Designing a minibinder against a BlaI/MecI/CopY family regulator

How can a small protein cover a greasy surface while also satisfying the polar groups scattered across it? That is the problem posed by this site on a BlaI/MecI/CopY family transcriptional regulator from Stappiaceae, where mostly helical segments mix hydrophobic side chains with histidines and charges. All structures and binding effects described here come from computer prediction, with no laboratory measurement behind them.

The target sequence, possibly one domain of the protein, is: MEQQYAVASSRELRQQRKAAMLLELHEKITEMLVDISPKLTLDEVMIRQIIYIHDAKNIETDINSFPSFIDLNKTSINRKLNKLVELDYIKRTKKGRKYIYNTSDSVLRTEHKNEEGTDIVDPIFDQIVDMIDTLIRE

The 91-residue starting binder, our first working design, is: SSSFQKSFFFFLYMFLNMIDDQELDKLGLEFIKAYNSGDKKKTAEAIKAIEKRMKEIGQAERIELFKDMAKIAMGMNEEEFEEYVKEGLNQ

Backbone model:
């Protein structure tokens, strides 16, 4: 009785704590990305970050490259891509009959610089990495 | 899906891509696509394939975290998630 209760309670508490930490981490990342992107909606932030991730991994991005969770039709995605190009977060290049999208040159030059750069994102990003490492180690 | 669910799937997608394995990235997209289309069998198969791939690439310690994120994204507790996967594999 006591041993079974203690084991179940301990395991349940650990799972609850991990879920709470995941929800908190998700909230912090979302708030950070939205706060540093005052002209963008959450959908636009997600589209931008997917392009940045693809570039870091040398994956080509076109209008068909966005995961299903984005849950927007191509017209809506294209409108958001045009806005991201206009704001110079991404660049558009024609490759044959389609457009491909990449991180803009200006972002590549200034992305996450510290010291004189005064990029508020760097300290928060380091905190997020530390939280992920903690969650993995438990 | 809700705005929370969408942003949490985005969070899960970022997590998988940080592991930097092309097969795992592909499996993550298959999982998300299958779940959002209501395909329980393919969703369950993708979850198990992700677990297997994580073991193969020396990332077994991240399997529990992946499953915790999947449950939150799918809106399921542990019992619901286990039954969902079991039912999907039995189709």

Each round swaps residues in the binder and compares the variant with the working design, the best so far.

Round 1. What follows from Phe4→Leu + Glu61→Arg? Phe4, in the binder's first helix, rests on the target's Leu23 and His26, while Glu61, in its fourth, grazes the target's Ile136.

Result: The calculation strongly disfavors the pair. No reliable pose emerges, so the cause is uncertain.

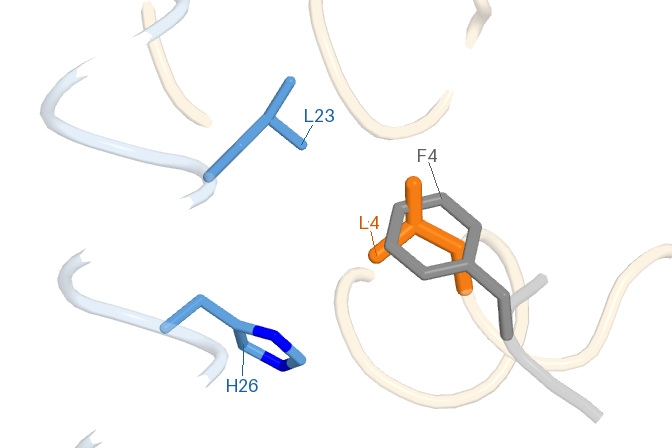
Phe4→Leu near target Leu23 and His26, with the old side chain gray, the new one orange and target residues blue. Here and below, any dashes link polar atoms that lie close in one sampled model; the text counts only contacts that most of the models share.

Round 2. How does Phe4→Met + Lys6→Glu fare? Phe4's first-helix neighbor Lys6 forms a salt bridge with the target's Asp43, lies against Met46 and Phe69, and hydrogen-bonds to the Ile70 backbone.

Result: Predicted affinity is much lower, again without a dependable pose. Glutamate could repel Asp43, though losing the Phe4 ring may also matter.

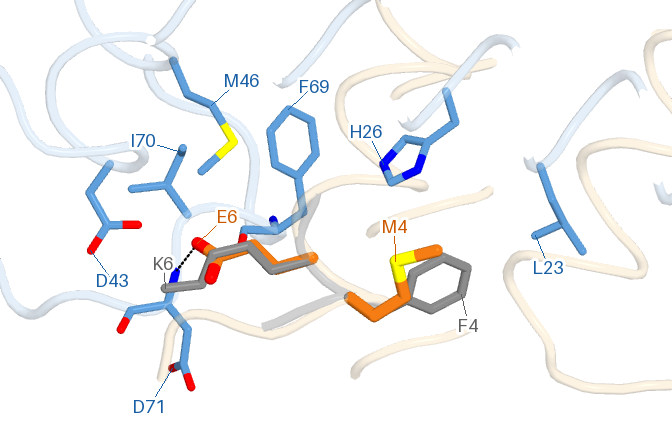
Lys6→Glu and Phe4→Met with target Leu23, His26, Asp43, Met46, Phe69 and Ile70.

Round 3. What about Phe10→Met + Phe11→Thr, midway along the first helix? Phe10 touches the target's Met46, Gln49 and Phe69; Phe11 covers its Leu22, Leu25, His26 and Ile29.

Result: Predicted affinity is lower. Met10 keeps the old partners and adds Ile50, but Thr11 offers only a hydrogen bond to His26. The uncovered hydrophobic patch is the likelier cost.

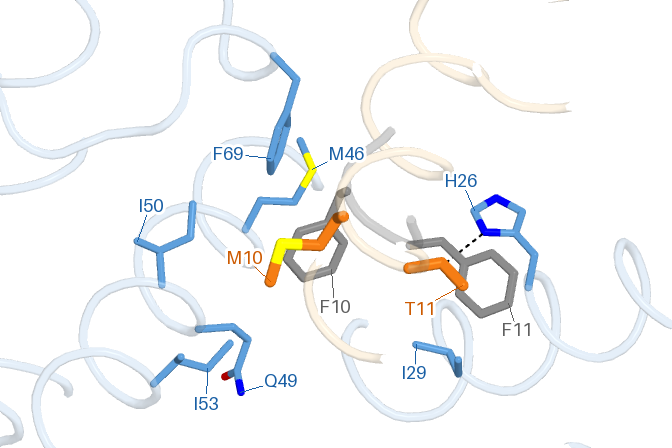
Phe10→Met and Phe11→Thr with target His26, Ile29, Met46, Gln49, Ile50 and Phe69.

Round 4. What does Phe4→Tyr + Ile72→Arg do? Phe4 contacts the target's Leu23 and His26, and Ile72, in the fourth helix, its Ala19 and Leu22.

Result: The calculation disfavors it. Tyr4 retains only His26, and Arg72 trades its packing for a hydrogen bond to the Ala19 backbone. Both give up nonpolar contact, a plausible explanation.

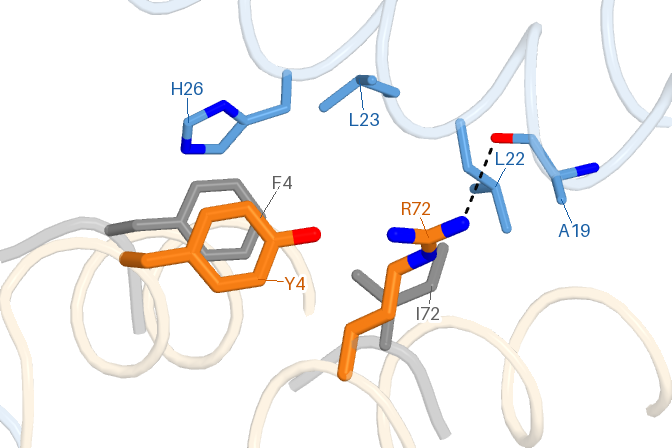
Ile72→Arg and Phe4→Tyr with target Ala19, Leu22, Leu23 and His26.

Round 5. What comes of Ser3→Arg + Asn36→His? Ser3, near the binder's start, brushes the target's Leu42, and Asn36, in the second helix, hydrogen-bonds to its Ser68.

Result: Predicted affinity is higher, and this becomes the working design. Arg3 lies against Leu42, His36 meets Phe69, and the binder's Phe10 gains Ile50. Arginine's long carbon stem and histidine's ring may both cover more hydrophobic surface.

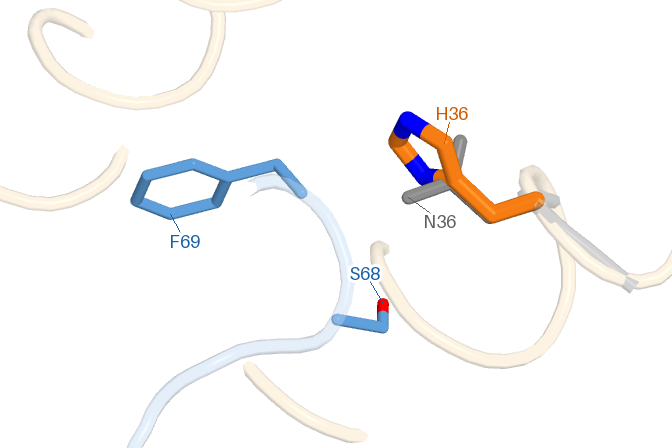
Asn36→His beside target Ser68 and Phe69.

Round 6. How do the shorter side chains of Ile32→Val + Ile72→Val compare? Ile32, in the second helix, touches the target's Phe69 and makes a backbone hydrogen bond with Ser68. Ile72 sits on the target's Ala19 and Leu22.

Result: They are strongly disfavored by the calculation. Val32 touches both partners but loses the bond, Val72 exchanges Leu22 for Leu23, and the binder's Phe11 also leaves Leu22. Poorer coverage of that leucine may contribute.

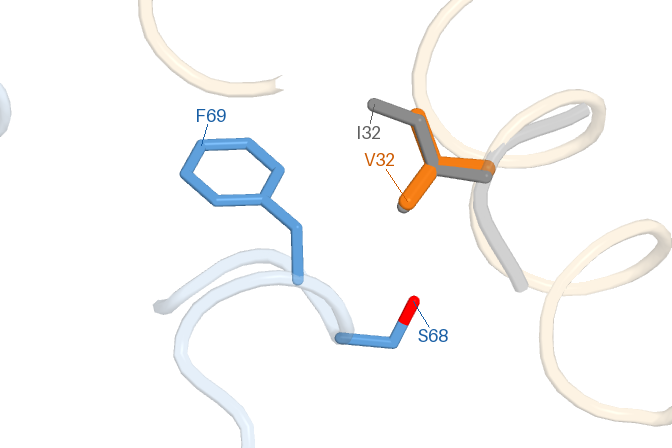
Ile32→Val beside target Ser68 and Phe69.

Round 7. What happens with Phe9→Leu + Asp68→Ala? Phe9, in the first helix, leans on the target's Phe69; Asp68, in the fourth, skims its Lys18 and Leu22.

Result: Predicted affinity falls sharply. Leu9 still touches Phe69 and Ala68 reaches Ile136, while the binder's Ile32 loses its bond to Ser68. These modest changes do not clearly explain the drop.

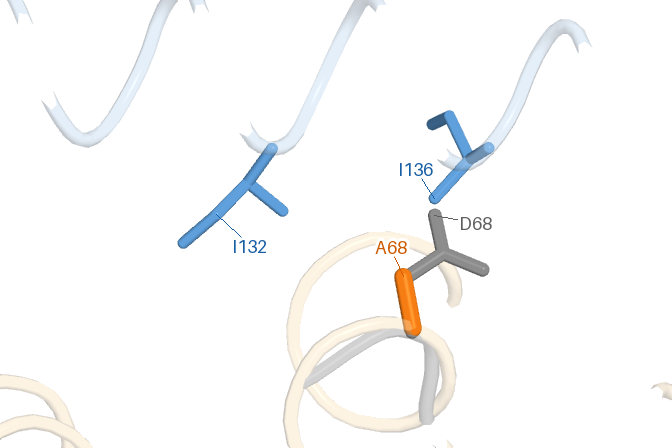
Asp68→Ala near target Ile132 and Ile136, with the old binder laid onto the new pose.

Round 8. What would you expect from Tyr13→Gly + Asn17→Gln, both in the first helix? Tyr13 contacts the target's Ile50, Pro67 and Phe69 and hydrogen-bonds to His54. Asn17 touches the target's Ile53 and Lys57, bonding to the latter through side chain and backbone.

Result: The calculation heavily disfavors this variant. Gly13 makes no lasting contact, and Gln17 loses the side-chain bond. Removing the ring probably leaves a gap, and glycine tends to destabilize helices.

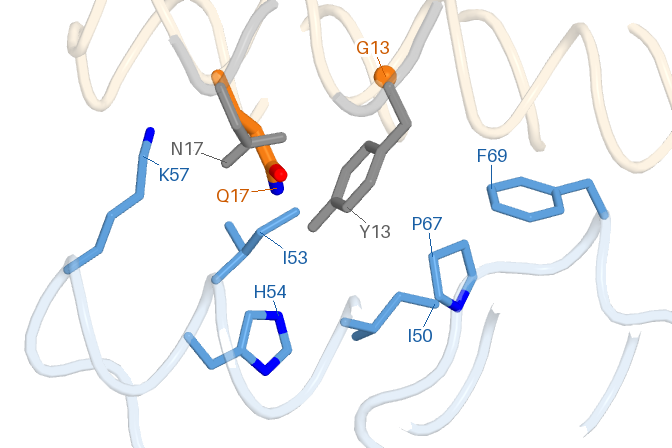
Asn17→Gln and Tyr13→Gly with target Ile50, Ile53, His54, Lys57, Pro67 and Phe69.

Round 9. Where does Met14→Leu + His36→Asn lead? Met14, in the first helix, rests on the target's Ile53, and His36 on its Phe69.

Result: Predicted affinity is lower. Leu14 only grazes Ile53 and Ile128, while Asn36 returns to bonding with Ser68. Looser packing at either position could be responsible.

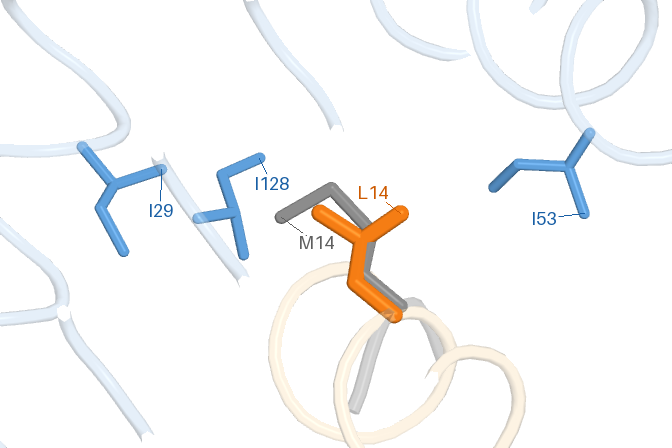
Met14→Leu with target Ile29, Ile53 and Ile128.

Round 10. What is the effect of Met18→Lys + Met69→Arg? The binder's Met18, in the first helix, touches the target's Ile132, and its Met69, in the fourth, touches Leu22.

Result: Predicted affinity is far lower. The pose shifts, with Lys18 forming a salt bridge to the target's Asp126 and Arg69 to its Asp133. The binder's Phe11 leaves Leu22 and Leu25, suggesting that the new charge pairs come at the expense of the original fit.

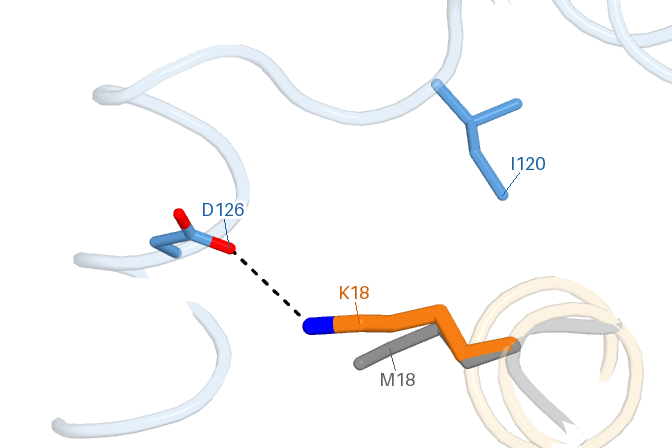
Met18→Lys near target Ile120 and Asp126, with the old binder laid onto the new pose.

Round 11. How is Phe8→Tyr + Leu65→Arg received? Phe8, in the first helix, meets the target's His26; Leu65, in the fourth, sits among its Leu22, Leu135 and Ile136.

Result: The calculation strongly disfavors it and finds no trustworthy pose. A charge among those greasy residues is a reasonable suspect, but Tyr8 cannot be cleared.

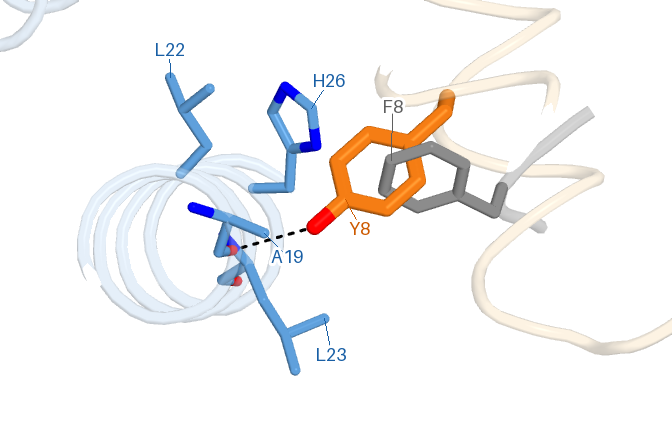
Phe8→Tyr with target Ala19, Leu22, Leu23 and His26.

Round 12. What do the rings of Phe10→Trp + Glu64→Tyr bring? Phe10 now touches the target's Leu33, Met46, Gln49, Ile50 and Phe69, while Glu64, in the fourth helix, barely reaches its Lys18.

Result: Predicted affinity is essentially unchanged, so the working design stays. Trp10 adds Ile29, Thr30 and a hydrogen bond to the Met46 backbone; Tyr64 finds no stable partner. The binder's Phe11 loses Leu22 and Asn17 loosens from Lys57, perhaps offsetting the gains.

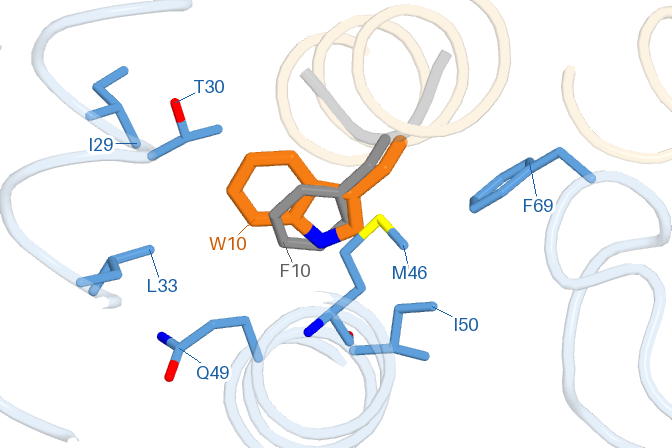
Phe10→Trp with target Ile29, Thr30, Leu33, Met46, Gln49, Ile50 and Phe69.

Round 13. What if Phe9→Leu + Ile72→Val are combined? Phe9 contacts the target's Phe69, and Ile72 its Ala19 and Leu22.

Result: Predicted affinity drops steeply. Leu9 keeps Phe69, but the binder's His36 loses it, and Val72 again moves from Leu22 to Leu23. Either smaller side chain may loosen the fit.

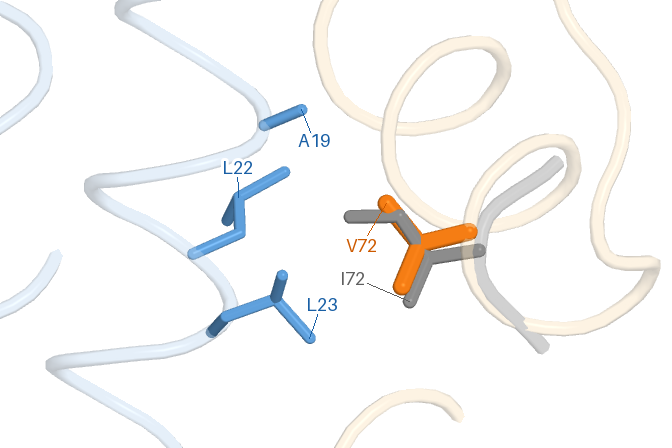
Ile72→Val with target Ala19, Leu22 and Leu23.

Round 14. How about Tyr13→Met + His36→Asn? Both old rings touch the target's Phe69, and Tyr13 also engages Ile50, His54 and Pro67.

Result: The pair is strongly disfavored by the calculation. Met13 keeps only Phe69, and Asn36 barely reaches Ser68 and Phe69. Since round 9 included Asn36 at less cost, losing tyrosine's breadth and hydroxyl probably matters.

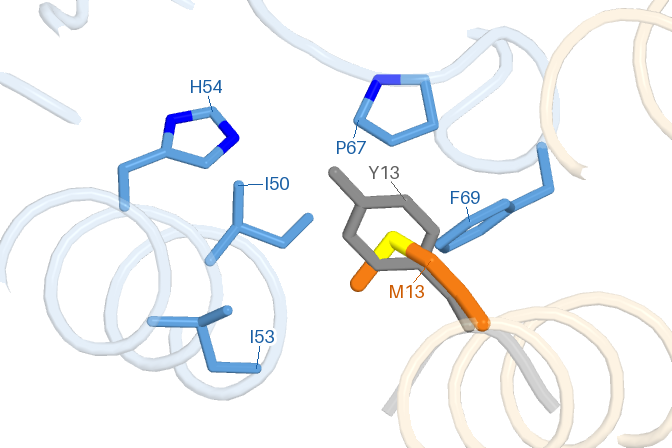
Tyr13→Met with target Ile50, Ile53, His54, Pro67 and Phe69.

Round 15. What results from Met14→Tyr + Asn17→Leu? Both old residues touch the target's Ile53, and Asn17 also contacts and hydrogen-bonds to Lys57.

Result: The calculation favors the pair, making it the new working design. Tyr14 spans Gln49 and Ile53. Leu17 keeps its packing and backbone bond but forgoes the side-chain bond, and the binder's Met18 leaves Ile132. Better coverage around Ile53 may outweigh these losses, though neither swap is tested alone.

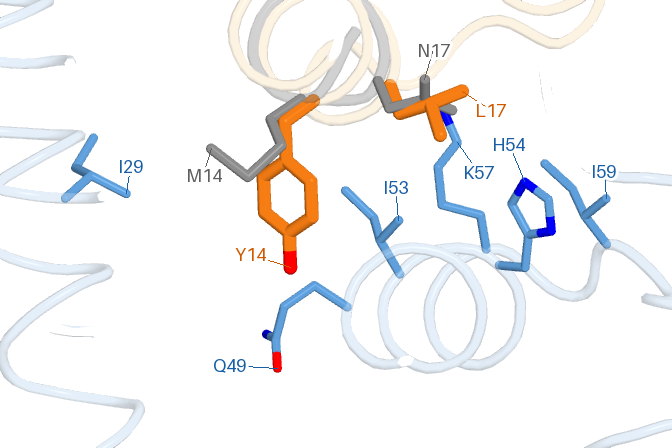
Asn17→Leu and Met14→Tyr with target Gln49, Ile53, His54 and Lys57.

Round 16. How does His36→Asn + Ile72→Val play out here? His36 now lies against the target's Ser68 and Phe69, and Ile72 against its Leu22.

Result: Predicted affinity is much lower. Asn36 bonds to Ser68 but leaves Phe69, and Val72 touches Ala19 and Leu23 instead of Leu22. That recurring departure suggests valine is too short, although it always comes with another swap.

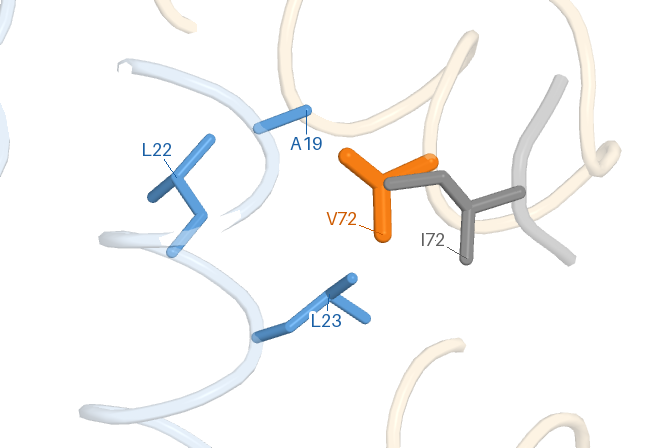
Ile72→Val beside target Ala19, Leu22 and Leu23.

Round 17. What changes with Phe4→Tyr + Tyr14→Val? Phe4 covers the target's Leu23 and His26, and Tyr14 its Gln49 and Ile53.

Result: The calculation disfavors this by a wide margin. Tyr4 gains a backbone hydrogen bond with His26 but loses Leu23, and Val14 keeps only Ile53. Reduced packing at both positions is a possible cause.

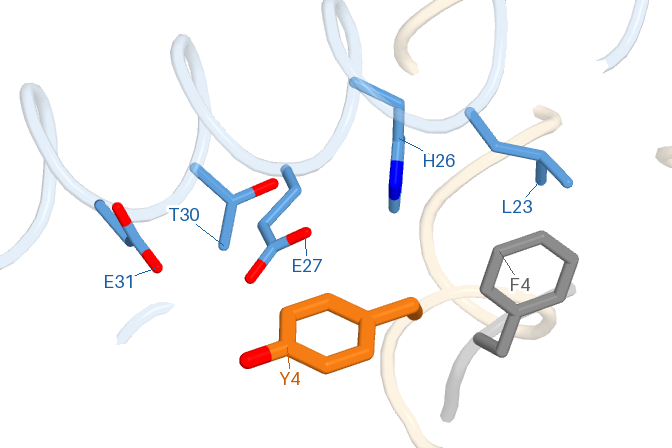
Phe4→Tyr with target Leu23, His26, Glu27 and Thr30.

Round 18. What do you make of Ser7→Leu + Tyr13→Leu? Ser7, in the first helix, hydrogen-bonds to the target's His26, and Tyr13 to its His54 while touching Ile50, Pro67 and Phe69.

Result: Predicted affinity is far lower, and no convincing pose appears. Leucine can supply neither side-chain hydrogen bond, which may be part of the reason.

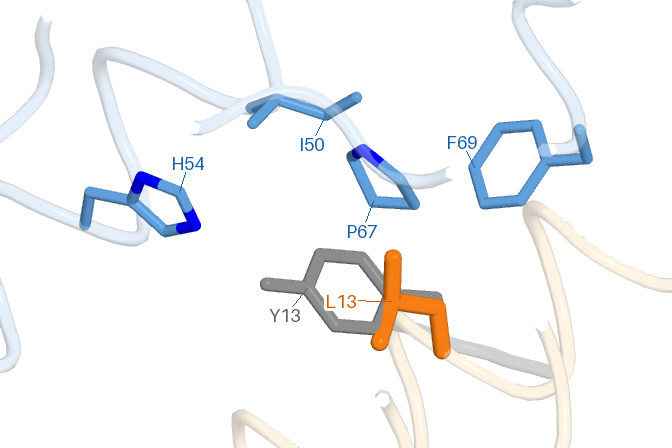
Tyr13→Leu near target Ile50, His54, Pro67 and Phe69, with the variant laid onto the earlier design's pose.

The best design overall comes from round 15 and carries Ser3→Arg + Met14→Tyr + Asn17→Leu + Asn36→His. Its modelled interface is confident, and its predicted affinity is much higher than the starting binder's.

Its sequence is: SSRFQKSFFFFLYYFLLMIDDQELDKLGLEFIKAYHSGDKKKTAEAIKAIEKRMKEIGQAERIELFKDMAKIAMGMNEEEFEEYVKEGLNQ

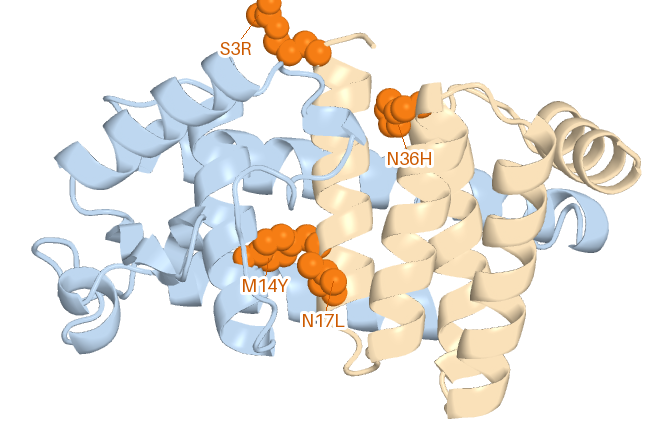
The final complex, with the target pale blue, the binder pale orange and side chains that differ from the start as orange spheres.

So what does this target want? With the caution that swaps come in pairs, the predictions favor a first helix rich in rings: binder Phe4, Phe8 and Phe11 around target His26, and Phe9, Phe10 and Tyr13 around target Phe69, with room for tryptophan at position 10. They favor binder Tyr14 and Leu17 over target Ile53, Arg3 against target Leu42, and Ile32 and His36 beside target Ser68 and Phe69. Hydrophobic binder residues Leu65, Met69 and Ile72 cover target Leu22.

The favored designs also keep specific polar pairs: binder Lys6 with target Asp43, Ser7 with His26, and Tyr13 with His54. The predictions argue against reversing the charge at position 6, shrinking the rings or Ile72, and putting charges on the hydrophobic face, even where a new salt bridge can form.